# Side-chain choices in a hemerythrin minibinder

The target, a Pseudomonadota hemerythrin: MAGLEWSDALSVGVEEIDEDHKKLVGMLNELDVAVAAGHGTEVVGDILESLFSYTAWHFRHEERLMQTYGDPKFLDHKAEHEHLIASAEQFQQQYTDGSLDVAEDLLPFLKQWLTTHILGTDKTTGTFLVREME

The starting minibinder, 69 residues long: SAREIYIGLTIQIIEINAFMIRISEEEIEIRRRRGREEDIEDIKDDKELREKSKKPIKNLKKVLERLLN

Backbone model:
């Protein structure tokens, strides 16, 4: 599975959201590198915690923009965020328990989830926000 | 080299966590000055993010010190 790479196809039209997404892509790639390099469980765990903490902040950033501009799809979009956050809590527990396969299970799931979410729900939100911010 | 990549990765994660602390502190201050009731949960979330971001910085600085030894 090739690493996720930023491209303009991922842009949602809102610069501050695109910058968040670029950082998320970078963190996923950093996790890939750390796992491939065979770093210890504490280092990988700190990278994972950092990734999920940043993801939670990013979701609140998007939700704040949607609320500020009155996006009618706010509740549906927030529900997608809440689903991933609940999954992240389960992944953290699995990692602590030693049952999580970061390379074979977590990384492919996150890359697919993030790509699907950005190209679907986030693009819809970006289209709405661009019109309202003008 | 592998060591140089590891050093660079460690620095990047430290920097991302430092960013999260800075932005959390800014958001908390802005919301406190506004005094809106709907911001109470966001302030709680930002405080939690700020605290969670401190551990990776502390631990990874120790890792970085060993790598630069």

The site is a mostly helical face of the target. Binder helix 1 lies along a largely nonpolar strip that includes target M27, I47, Y54 and W57. Helix 2 follows a charged border, with target R60 and R64 at one end and target E42, D46 and E49 at the other.

All structures and changes in binding described here are computed predictions, not measurements. Each mutant is compared with the parent, meaning the best design up to that point.

## Helix 2 and the charged border

N59K decreases predicted affinity. In the parent, N59 on helix 2 hydrogen bonds to target E42. Lysine might seem a natural partner for that acidic patch, but the mutant cannot be placed reliably on the target, so there are no new contacts to explain the result. N59 stays.

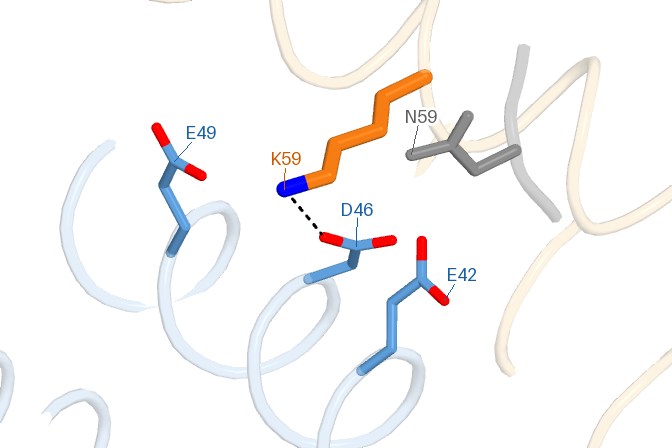
N59K near target E42, D46 and E49, with the old side chain in gray, the new one in orange and target residues in blue. In every panel, a dashed line is a polar contact in that particular model; the discussion ignores those that don't recur across predictions.

D45L/P56N gives a large increase in predicted affinity and becomes the parent. L45 rests against target R60, which D45 only grazed. N56 contacts target S50 and hydrogen bonds to target S53, where proline had little contact. The binder also shifts, bringing the start of helix 1 against target A34, A37 and V43 while giving up some contacts, including the K55 salt bridge to target D46. Removing a proline plausibly steadies helix 2, but the two mutations arrive together and neither can take sole credit.

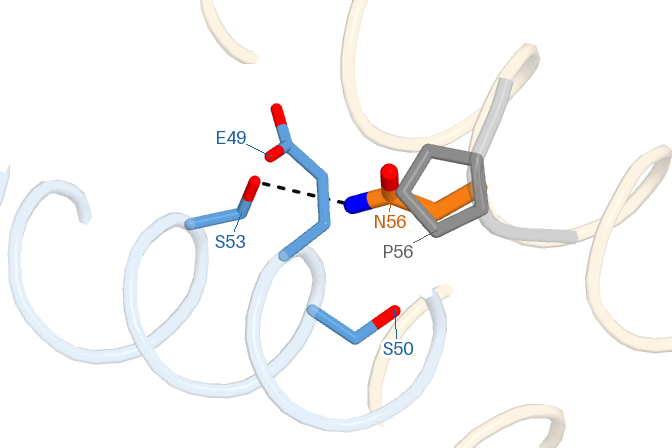
P56N near target E49, S50 and S53, with the old binder laid onto the new pose.

## Beside target W57 and R64

With I23D, predicted affinity increases. The isoleucine, on helix 1, simply leans on target W57. Aspartate keeps that contact, adds a hydrogen bond to the tryptophan and forms a salt bridge with target R64. A carboxylate seems to suit this spot, where an indole NH and a positive charge lie close together. D23 is carried forward.

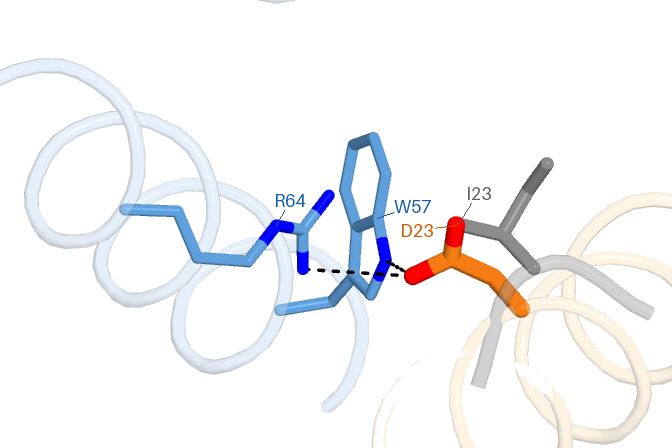
I23D beside target W57 and R64.

D23Y sharply decreases predicted affinity. Tyrosine still lies against target W57, but the hydrogen bond and salt bridge are gone, and binder R31 sits near the like charge of target R64. Binder D46 now pairs with that arginine, apparently without compensating. The lost charge, the added bulk or both could be responsible, and the parent keeps D23.

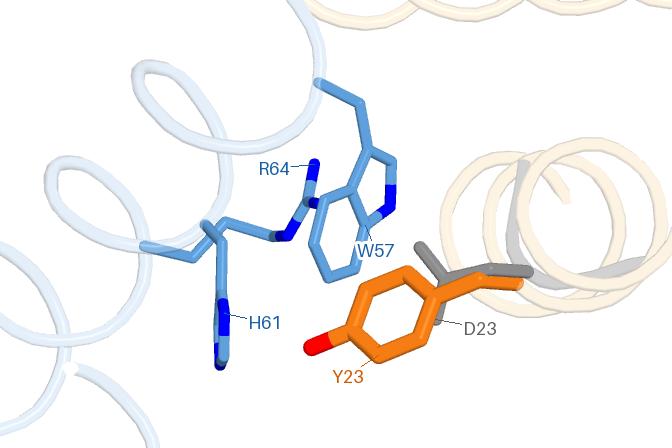
D23Y with target W57, H61 and R64.

## The two ends of helix 2

V63S increases predicted affinity and joins the parent. Valine, near the binder's C terminus, touches target V43 and D46. Serine keeps the first contact and turns the second into a hydrogen bond, while binder R66 gains a salt bridge to target E42. A small hydroxyl is probably a better neighbor for the target's carboxylate than a methyl group is.

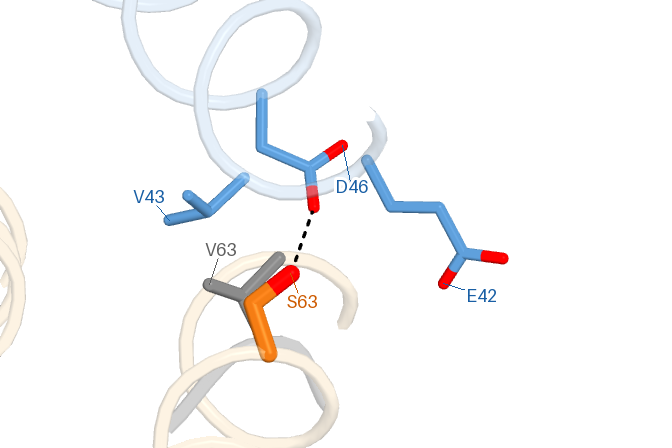
V63S next to target E42, V43 and D46.

L45E leaves predicted affinity about the same. Toward the other end of the helix, glutamate lies along target R60 as leucine does and adds salt bridges to target R60 and K78. It also approaches target E63, so repulsion and the cost of shedding water may cancel the gain. The parent retains L45.

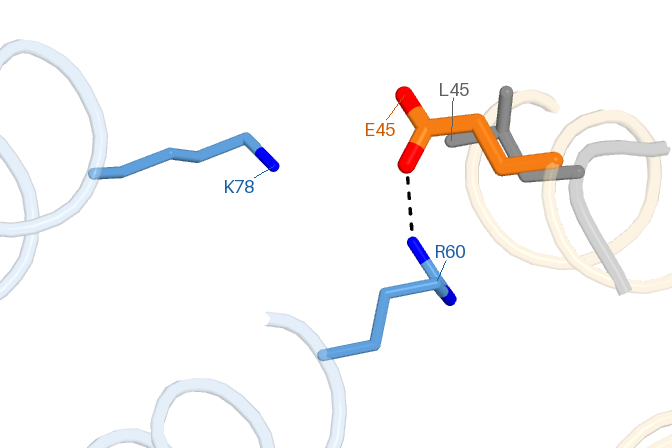
L45E with target R60 and K78.

L45M makes no real difference to predicted affinity and is not kept. Methionine reproduces leucine's contact with target R60 and finds no new partner. Taken with the glutamate result, this suggests that several kinds of side chain can rest against the arginine equally well.

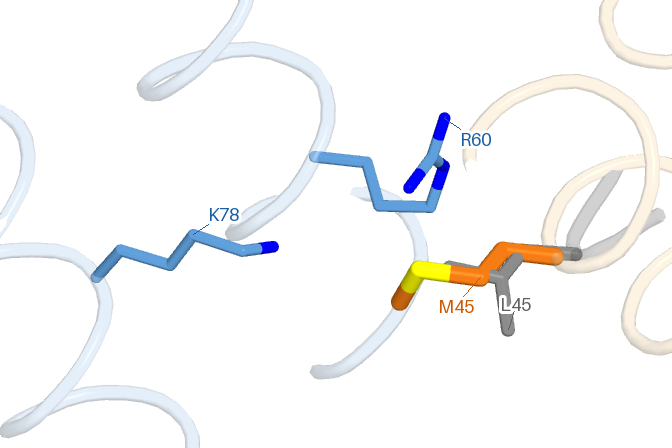
L45M with target R60 and K78.

## The central strip

Predicted affinity decreases with L9R. On helix 1, L9 nestles against target E30, L31 and I47. Arginine forms a salt bridge with target E30 and touches target V33, but leaves the other two residues, and binder A2 and I5 lose contacts as well. The new ion pair appears to be a poor trade for nonpolar packing, so L9 stays.

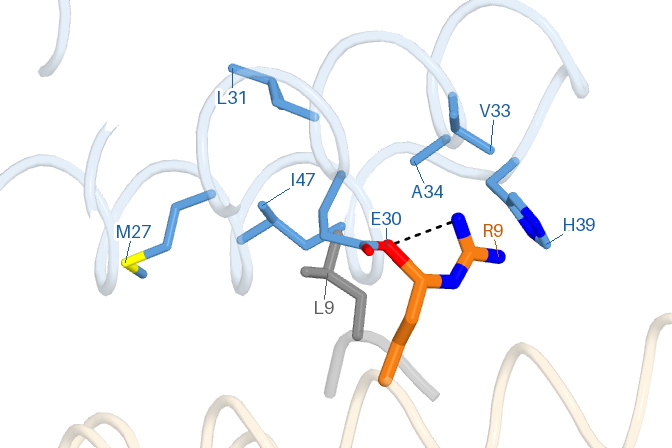
L9R among target M27, E30, L31, V33 and I47.

For L60W, the result is a large decrease in predicted affinity. L60 on helix 2 sits against target D46. Tryptophan keeps that contact, reaches target I47 and hydrogen bonds to target S50, yet the start of helix 1 loses its hold on target A34, A37 and G38. The big ring may be disturbing how the whole binder sits, despite its local gains. Leucine remains.

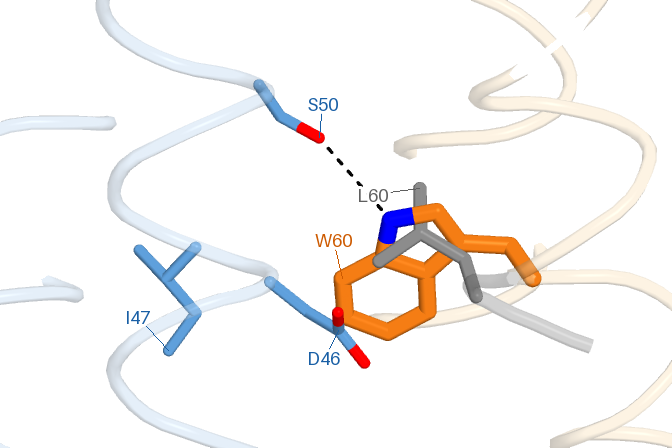
L60W against target D46, I47 and S50.

M20Y decreases predicted affinity by a wide margin. Methionine on helix 1 spans target S53, Y54 and W57. Tyrosine keeps both aromatic contacts and hydrogen bonds to target D20, but no longer touches the serine. Target W57 also loses its contact with binder F19 and its hydrogen bond to binder D23. A flexible chain likely fits here better than a rigid ring, and M20 is retained.

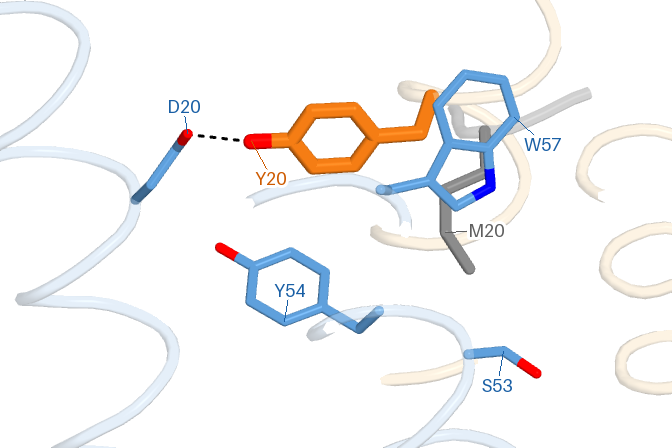
M20Y with target D20, S53, Y54 and W57.

## Around the rim

The double mutant I5V/S63I decreases predicted affinity. I5, early in helix 1, rests on target A34, whereas the shorter valine only brushes that area. Isoleucine at 63 touches target V43 and D46 but cannot make serine's hydrogen bond. That agrees with the V63S result, though the loss cannot be divided between the two mutations. Neither is kept.

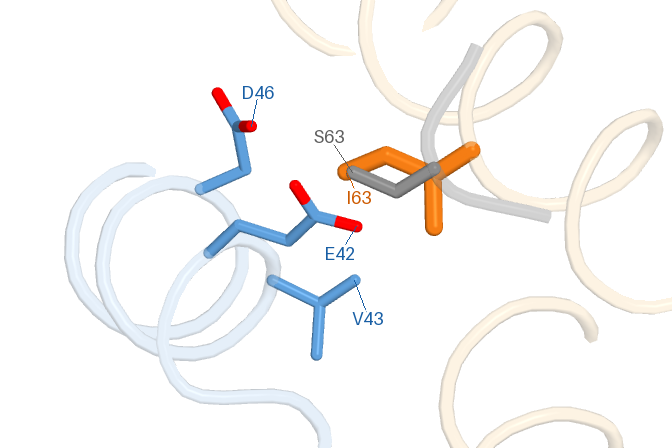
S63I next to target E42, V43 and D46.

I16A has little effect on predicted affinity. In the middle of helix 1, isoleucine touches target M27 and Y54, while alanine reaches only the tyrosine. The extra bulk seems dispensable, perhaps because binder I13 also covers target M27. With nothing gained, the parent keeps I16.

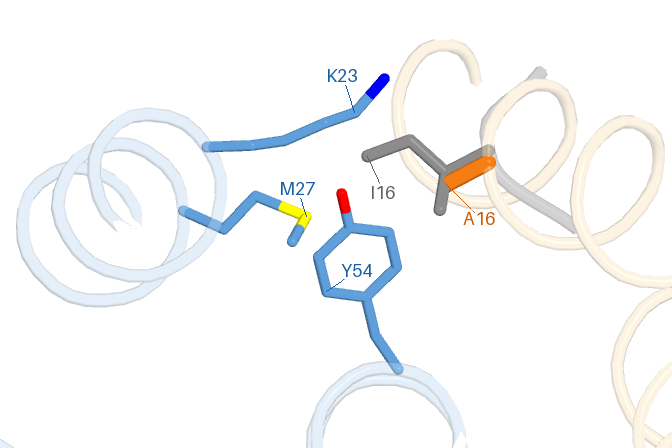
I16A near target K23, M27 and Y54.

After D23E, predicted affinity is essentially unchanged. Glutamate touches target W57 but makes neither aspartate's hydrogen bond to it nor the salt bridge to target R64, so those exact bonds seem unnecessary. Both acids fare better than isoleucine or tyrosine, which suggests that negative charge near the target's arginines is what counts. D23 stays.

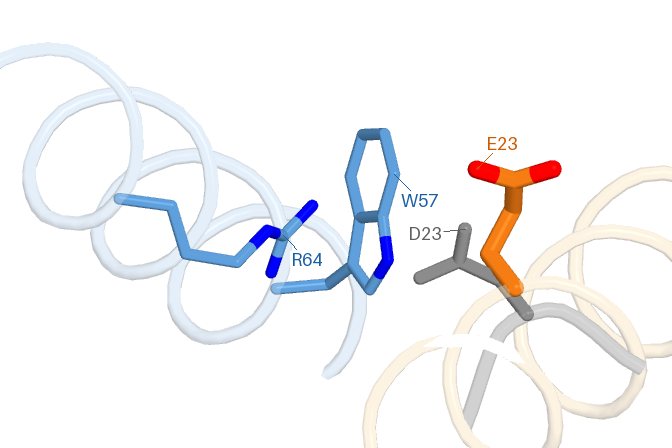
D23E beside target W57 and R64.

N59L is neutral for predicted affinity and is not adopted. In this parent, N59 no longer hydrogen bonds to target E42 and only skims target D46, as does leucine. The position appears to contribute little in this pose. The earlier lysine was tried in a different parent, so the two are not directly comparable.

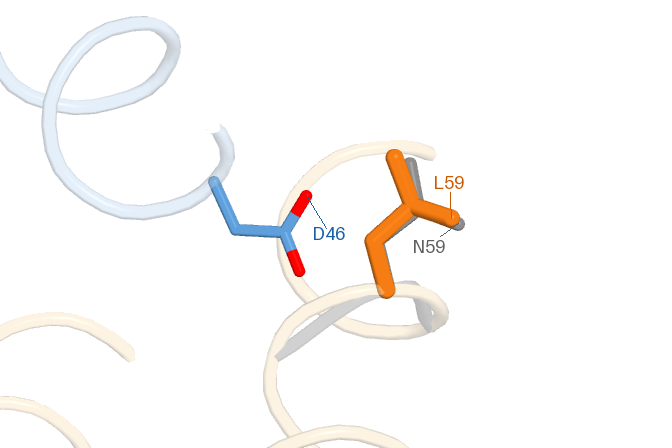
N59L near target D46.

## The first turns of helix 1

A2I brings a decrease in predicted affinity. Alanine tucks against target A37 and G38, where a helix gives way to a loop. Isoleucine instead meets target A34, A37 and H39, while binder I5 loses target A34 and binder Y6 loses target G40. The larger side chain may be displacing its neighbors, and A2 is kept.

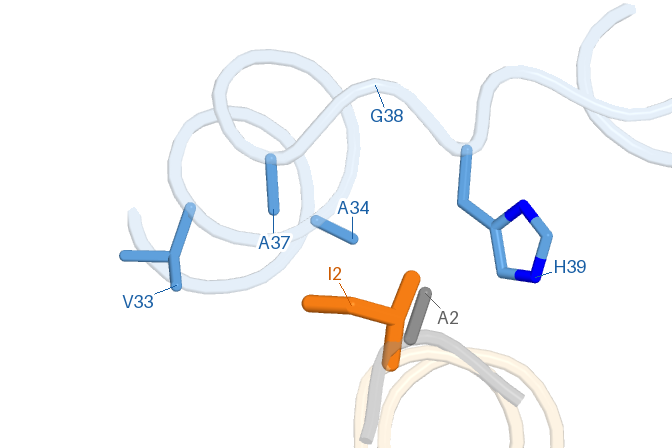
A2I with target V33, A34, A37, G38 and H39.

I13L brings an increase in predicted affinity. Leucine keeps isoleucine's contacts with target M27 and I47 and also reaches target S50. Nearby, binder I5 gains target E30 and V33, and binder L9 gains target M27. Moving the branch point one carbon outward probably lets helix 1 settle more snugly, and leucine is also the better helix former. This mutant becomes the parent.

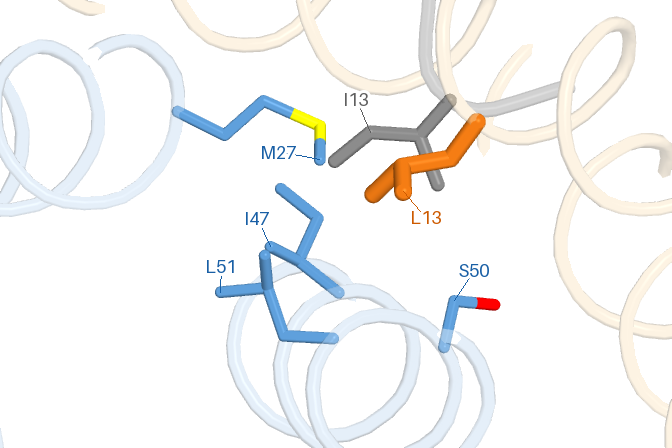
I13L among target M27, I47, S50 and L51.

## Around target R60

With D42Q/L45W, predicted affinity holds about level. D42 on helix 2 engages target R60 through packing, a backbone hydrogen bond and a salt bridge, whereas glutamine offers just a hydrogen bond. Binder D46 loses its salt bridge to the same arginine. Tryptophan at 45 keeps leucine's contact with target R60 and adds target A56. Extra packing may offset the lost ion pairs, or both mutations may matter little. Neither is carried forward.

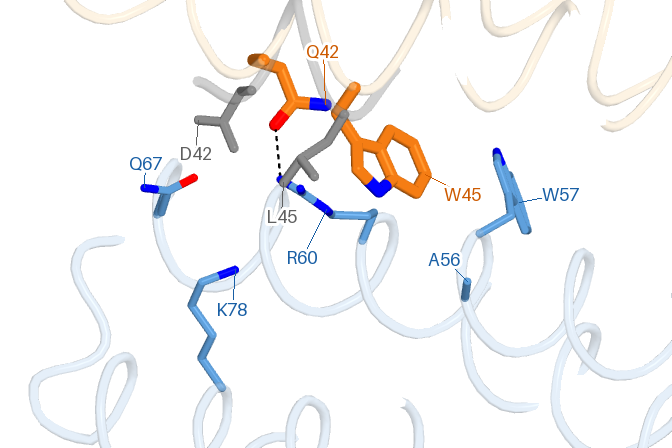
D42Q/L45W with target A56, W57, R60, Q67 and K78.

## What this target wants

The best design overall carries I13L/I23D/D45L/P56N/V63S. Its predicted affinity is far higher than that of the starting design, and its interface is modelled with confidence.

Its sequence: SAREIYIGLTIQLIEINAFMIRDSEEEIEIRRRRGREEDIEDIKLDKELREKSKKNIKNLKKSLERLLN

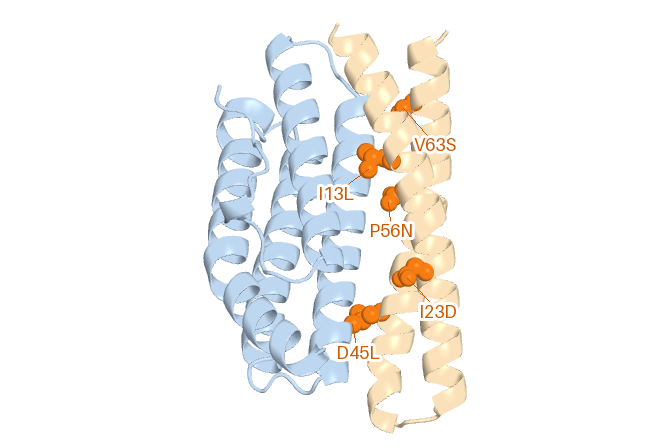
The final complex, with the target in pale blue, the binder in pale orange and side chains that differ from the start as orange spheres.

On helix 1, the predictions favor nonpolar side chains of closely fitting shape. Binder I5 and Y6 cover the region around target A34, L9 and L13 meet target M27 and I47, and a flexible M20 lies against target Y54 and W57. Binder position 2 does better small, and position 23 does best with an acid near target R64.

On helix 2, they favor a small hydrogen bond donor at 63, facing target D46, and the L45/N56 combination, which removes a proline and adds a hydrogen bond to target S53. Binder positions 16 and 45 tolerate the substitutions tried, as does 59 with leucine.

The predictions argue against large aromatics at binder positions 20, 23 and 60, arginine at 9 and, at least in the starting design, lysine at 59. An added hydrogen bond or salt bridge is no guarantee of higher predicted affinity, especially when it comes at the expense of packing along helix 1.